A nanobody against a fungal CFEM domain protein

The surface covered by the nanobody on its target, an extracellular membrane protein with a CFEM domain, consisted of short helices and neighboring loops bearing exposed aromatic and aliphatic side chains. All structures and outcomes described here were computed, and none was tested experimentally.

Target sequence: MKAFFVALLALPTTLAAPLASEFPMQSLECTCMNAAGETRASGICQYLGGLLNSPGEWCFRAVSWAPAMDTVFNNEKCAEMWGSEWKKGFCKPVTLCQGLGGPDYYTPC

Starting nanobody, numbered sequentially along the chain: QVQLQESGGGLVQAGGSLRLSCAASGTISSDDAMGWYRQAPGKEREFVATIIGSRLTFYADSVKGRFTISRDNAKNTVYLQMNSLKPEDTAVYYCAVLIPRDRLRGRFTLYWGQGTQVTVSS

Folding the sequences together gives this model.
Amino acid sequence: MKAFFVALLALPTTLAAPLASEFPMQSLECTCMNAAGETRASGICQYLGGLLNSPGEWCFRAVSWAPAMDTVFNNEKCAEMWGSEWKKGFCKPVTLCQGLGGPDYYTPC
Amino acid sequence: QVQLQESGGGLVQAGGSLRLSCAASGTISSDDAMGWYRQAPGKEREFVATIIGSRLTFYADSVKGRFTISRDNAKNTVYLQMNSLKPEDTAVYYCAVLIPRDRLRGRFTLYWGQGTQVTVSS
Repeated sequence: MKAFFVALLALPTTLAAPLASEFPMQSLECTCMNAAGETRASGICQYLGGLLNSPGEWCFRAVSWAPAMDTVFNNEKCAEMWGSEWKKGFCKPVTLCQGLGGPDYYTPC
Repeated sequence: QVQLQESGGGLVQAGGSLRLSCAASGTISSDDAMGWYRQAPGKEREFVATIIGSRLTFYADSVKGRFTISRDNAKNTVYLQMNSLKPEDTAVYYCAVLIPRDRLRGRFTLYWGQGTQVTVSS
């Protein structure tokens, strides 16, 4: 029978808690879109802790304290921000890695 | 340079209400974003609400319908009305202002207040 129950296995649980952020991370990048397929997110994106991914204007969550961008770029908010011609909120997957500022800062990868 | 002073925090029973205020000193455009973030012990700082200009508002899903952000641009002051408070709302609440340095390059400076404690007892 096992004389000791793996005190080392208990330690990885404690060590894993300080490493809450895992990269690469799956996230969403979002925009408001018109009928022509043009994208608009600039200004609002940065005010909410986002940055733009190129090409076009796709807002990704750039810092850990920012909201999830799909909660921001919905149809109601897009119409409110840019008017009825821009009322379609649209999101697509983006992979994020740790940015230069540390684990709370994100960048597309 | 911007300095932020929060007030209005305190101890309140669950179901109660508090109103937070944050006065900004220094130069702020009426189009700049002012907002509220919170951090509970042992947790990451999280978004609560932001107002851009006088009327464009955004809320975390966890506070929608209970919290209302508003702004008095003449006083450079942002408010957070917190109703139907829950123990889960217990945190230090930080005022923040985001000021553009270079809109073309997307460079912004974020200013934080020192925080005000909100404690919601069950």

Target Y47 lay among residues from all three CDRs. CDR2 also reached the target helix bearing K77, E80 and M81, while binder framework residues Y37, F47 and W112 met the target's W65 loop. Each mutant was made from, and compared with, the best design so far, called the working design. All mutations were in the binder.

D31S, in CDR1, was a large predicted loss for binding. Serine kept the backbone hydrogen bond to target Y47, although binder F58 lost contact with target M81. These small differences did not explain so large an effect.

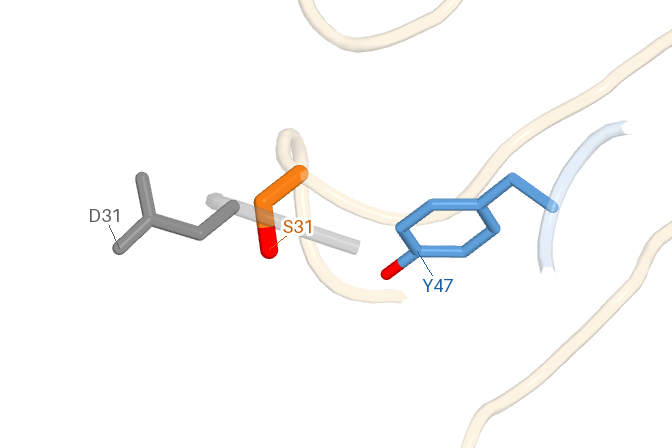
D31S beside target Y47, with the old side chain gray, the new one orange and target residues blue. The close-ups each come from a single predicted structure, whose polar contacts are dashed; a bond that most other predictions lack is treated as absent in the text.

Bearing P100S in CDR3, the binder was predicted to bind much less strongly. Proline had only grazed target Y47, yet the mutant could not be placed reliably on the target. Proline restricts the backbone, so a small polar replacement may have loosened the loop.

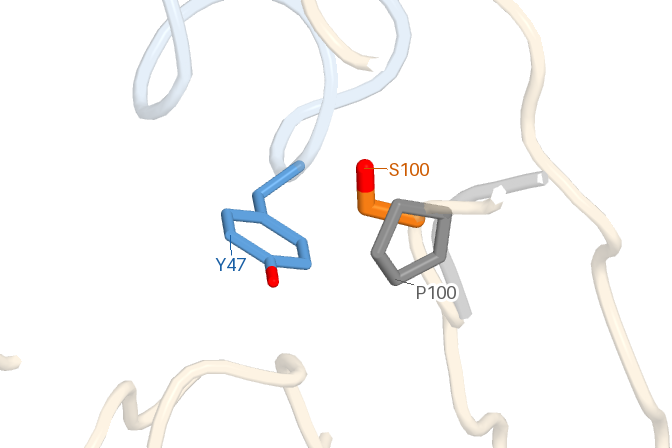
P100S near target Y47, overlaid on the working design's pose.

Given D32V, I52F, R103L and F108T together, computed binding dropped. Binder F52 reached target I44 as well as Y47, but V32 and L103 could not make their predecessors' hydrogen bonds to Y47. Binder T108 only brushed target Q46 and W65, whereas phenylalanine had rested against Q46 and Y47. Lost contacts around the tyrosine may have outweighed the added one.

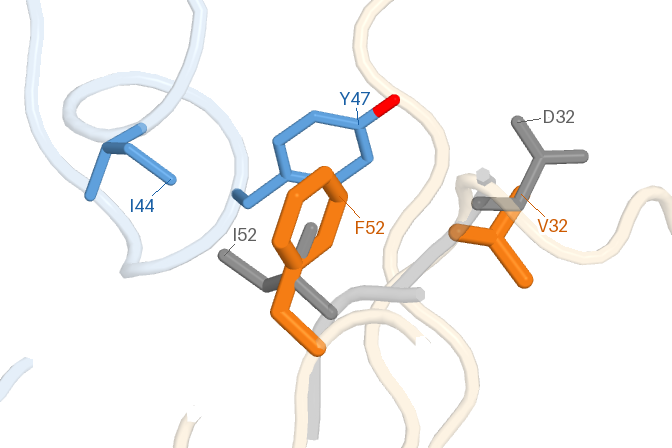
I52F and D32V with target I44 and Y47.

Against the working design, the mutant combining I52L, L98F, R101E and F108Y likely lost on binding by a wide margin. No dependable complex emerged. Binder I52, L98 and F108 had all touched target Y47, whereas R101 had no steady contact. Reshaping so much of the tyrosine's surroundings may have spoiled the fit.

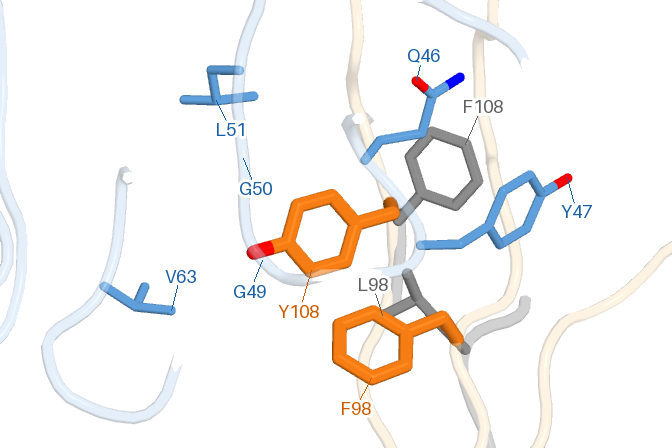
F108Y and L98F with target Q46, Y47 and L51.

The binder with D32Y, T57N, F58L and L98I was expected to bind far less avidly, and its position on the target was uncertain. Binder D32 and L98 had engaged target Y47, T57 had bonded to K77, and F58 had filled a largely hydrophobic patch including L48 and V72. Any of these could have been disturbed.

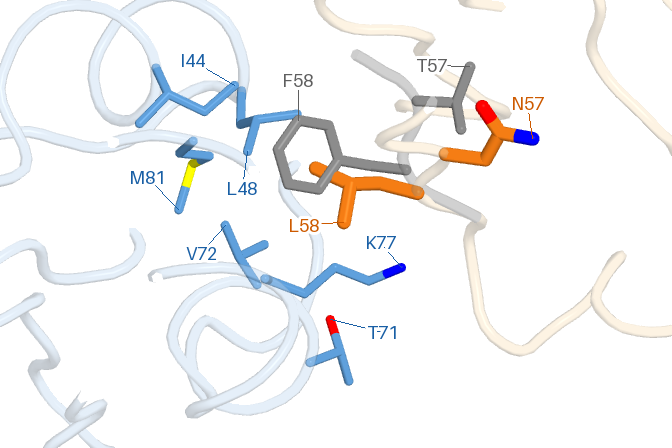
F58L and T57N with target L48, V72 and K77.

Next to the working design, the mutant carrying D32V, L56E, L98W and G106Y bound far worse in the model, with no well-defined pose. Glutamate replaced a leucine that had lain against target E80 and M81, inviting charge repulsion, while tryptophan added bulk near target Y47. Individual effects could not be separated.

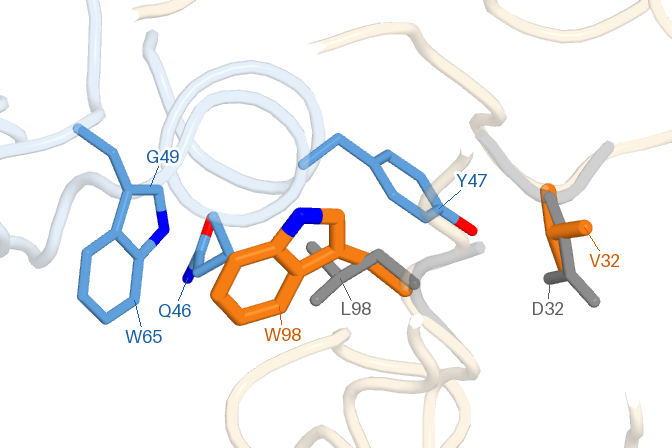
L98W and D32V near target Y47 and W65, overlaid on the working design's pose.

L98A, in CDR3, was a predicted loss for binding. Alanine still touched target Y47, as leucine had, but its lone methyl group presumably filled the adjacent space less well.

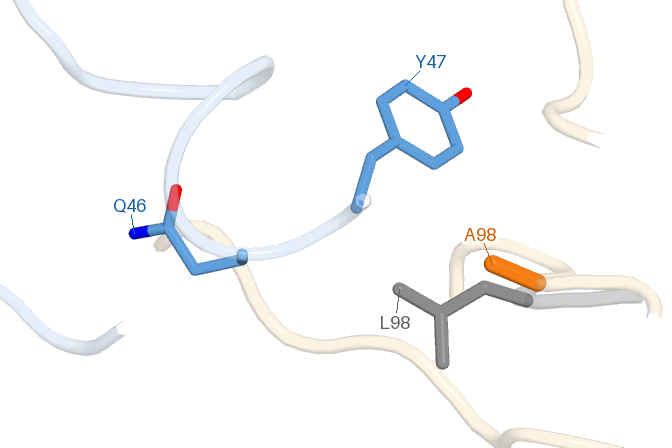
L98A with target Q46 and Y47.

Bearing I52M in CDR2, the binder was predicted to bind much less strongly and had no reliable placement. Isoleucine had rested against target Y47. Methionine is also hydrophobic, but its flexible, unbranched chain may have supported the ring poorly.

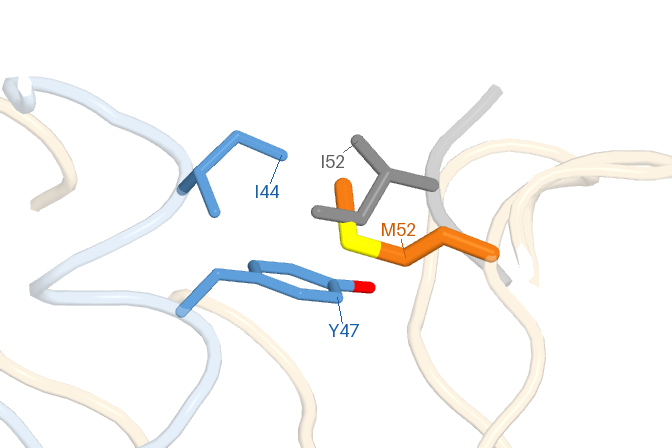
I52M with target I44 and Y47.

Given T57A, also in CDR2, computed binding fell steeply and the pose became uncertain. Threonine had bonded to target K77 through its backbone, which alanine could also do in principle. The branched side chain may instead have helped hold that backbone in position.

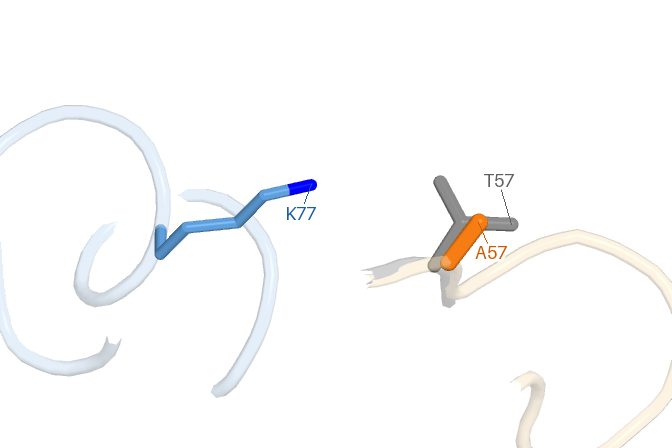
T57A near target K77, overlaid on the working design's pose.

Against the working design, G106N in CDR3 likely won on binding. Glycine had only skimmed target Q46 and L51. Asparagine hydrogen-bonded to Q46 and to the backbone of target L52, and also lay against that leucine. An amide can both donate and accept hydrogen bonds, which apparently suited this strand edge and outweighed the loss of binder D32's bond to target Y47. The mutant became the working design.

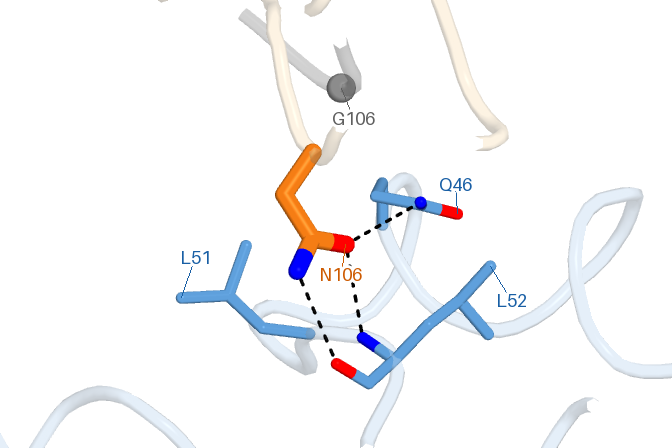
G106N with target Q46, L51 and L52.

The binder with P100V was expected to bind less avidly than the new working design. Valine touched target Y47 as proline had, binder D32 regained its bond to Y47, and binder R103 reached target G43. These contacts did not account for the decline, which might have reflected the loss of proline's rigidity.

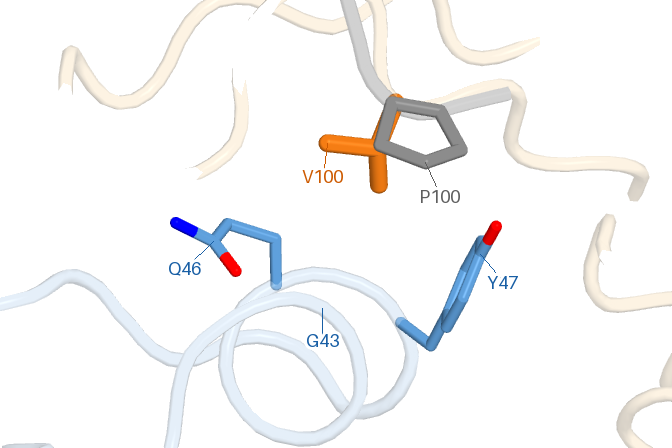
P100V with target G43, Q46 and Y47.

Next to the working design, the CDR2 mutant F58Y bound far worse in the model and found no dependable pose. Phenylalanine had nestled among target I44, L48, V72 and K77. The added hydroxyl probably lacked room or a polar partner there.

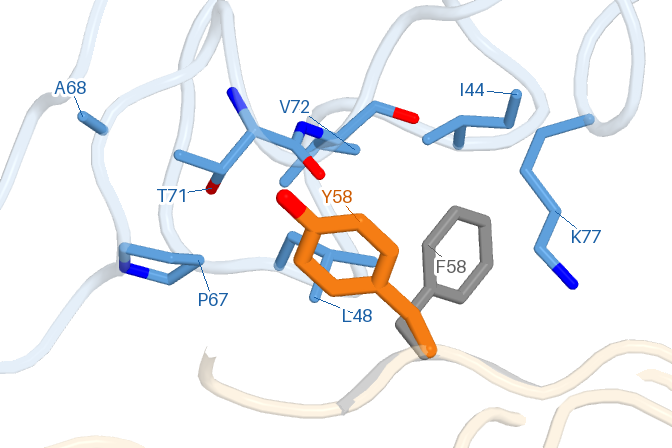
F58Y among target I44, L48, V72 and K77, overlaid on the working design's pose.

G53F, in CDR2, was a predicted gain for binding. Glycine had made no steady contact, whereas phenylalanine lay against target Y47 and M81. Binder P100 also reached target Q46, while D31 lost its backbone bond to Y47. Covering more nonpolar surface probably paid for that loss, and the mutation was retained.

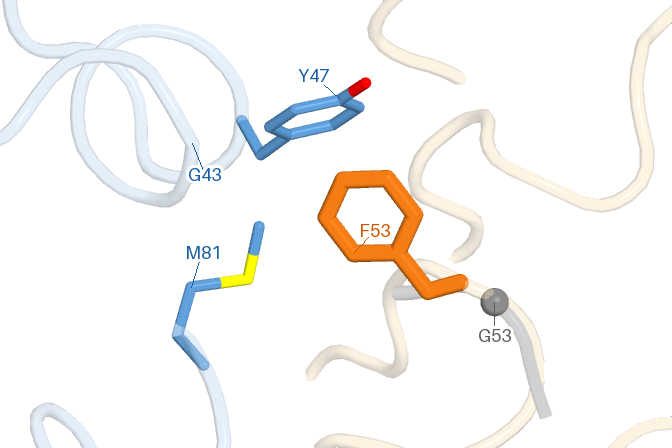
G53F with target G43, Y47 and M81.

Bearing R55W, P100V, T109S and L110V, the binder was predicted to bind more strongly. At binder position 55, a hydrogen bond to the backbone of target E80 gave way to tryptophan resting against that residue. Binder V100 and V110 kept their predecessors' contacts, and position 109 still had no steady partner. CDR2 contacts shifted, with I52 gaining target L48, F53 exchanging M81 for I44, and F58 losing I44. No single mutation could be credited, and P100V alone had been unfavorable earlier. All four entered the working design.

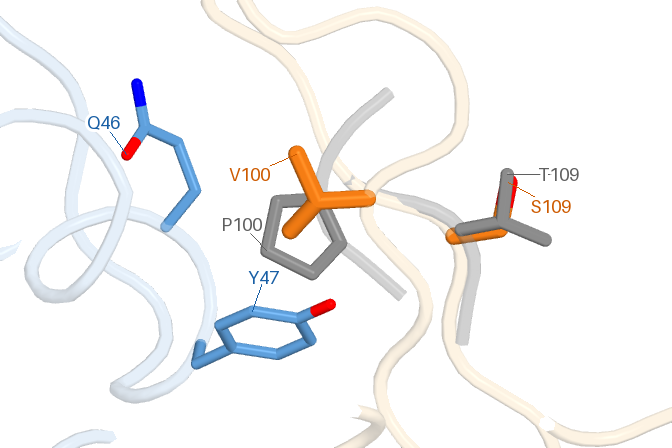
P100V and T109S with target Q46 and Y47.

Given L104A in CDR3, computed binding stayed about level. Neither side chain made steady contact with the target, consistent with a position outside the interface. Leucine was kept.

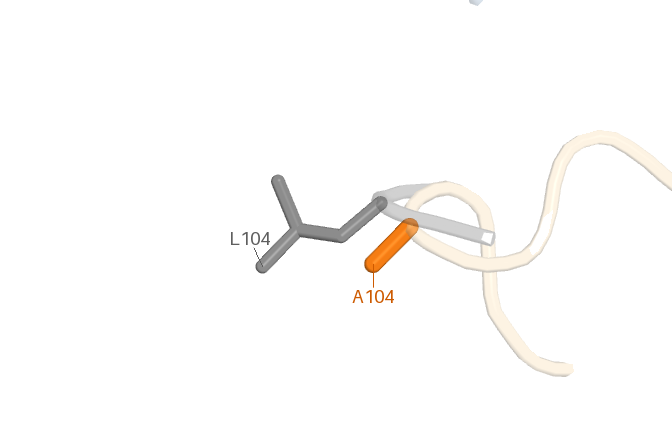
L104A, with no target residue near enough to be drawn.

Against the working design, L98T likely tied on binding. Threonine kept the contact with target Y47, although both it and binder F108 lost touch with target W65. Unlike alanine in the earlier background, it may have retained enough bulk beside the tyrosine. The working design was unchanged.

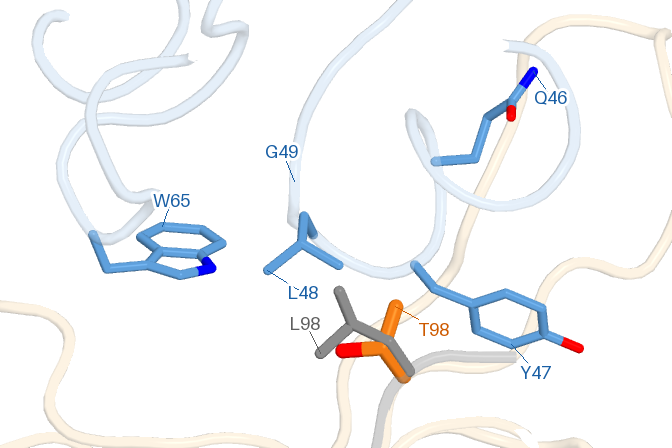
L98T with target Y47 and W65.

The binder with A33L in CDR1 was expected to bind far less avidly. Leucine reached target L48 as well as Y47, which alanine already touched. However, binder L98 lost target W65, and N106 lost both its backbone bond and its close contact with target L52. The larger side chain probably acted as a wedge, displacing CDR3.

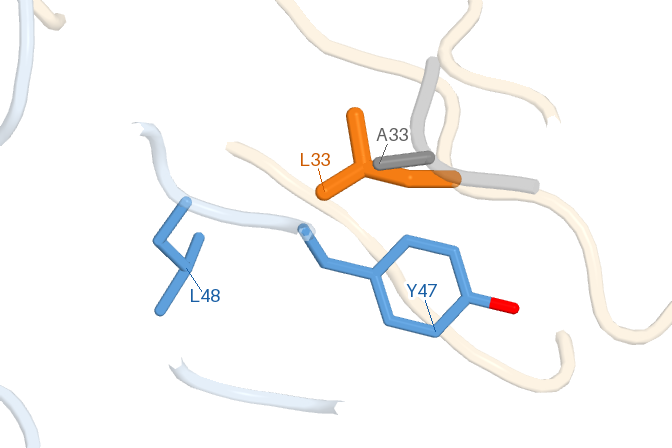
A33L with target Y47 and L48.

The best design overall carried G53F, R55W, P100V, G106N, T109S and L110V. It had a confidently modelled interface and was predicted to bind far better than the starting nanobody.

Final sequence: QVQLQESGGGLVQAGGSLRLSCAASGTISSDDAMGWYRQAPGKEREFVATIIFSWLTFYADSVKGRFTISRDNAKNTVYLQMNSLKPEDTAVYYCAVLIVRDRLRNRFSVYWGQGTQVTVSS

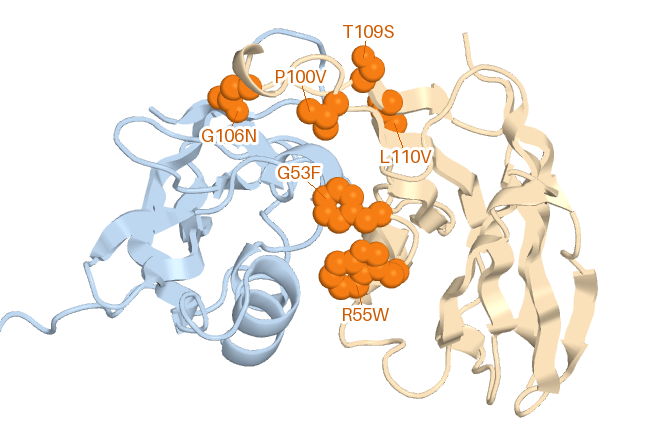
The final complex, with the target pale blue, the binder pale orange and the mutated side chains as orange spheres.

For this target, the predictions favored a close, mostly nonpolar enclosure of Y47, formed by a small binder residue at 33, isoleucine at 52, phenylalanine at 53 and leucine or threonine at 98, with D32 supplying a hydrogen bond. Binder F58 suited the patch around target L48 and V72, T57 held the backbone link to target K77, and W55 and L56 lay against the same helix. An amide at binder 106 suited target Q46 and the L52 backbone, while binder Y37, F108, V110 and W112 gave target W65 hydrophobic cover. The predictions disfavored extra bulk at binder 33, a hydroxyl on the ring at 58, methionine at 52, alanine at 57 or 98, and serine at 31 or 100.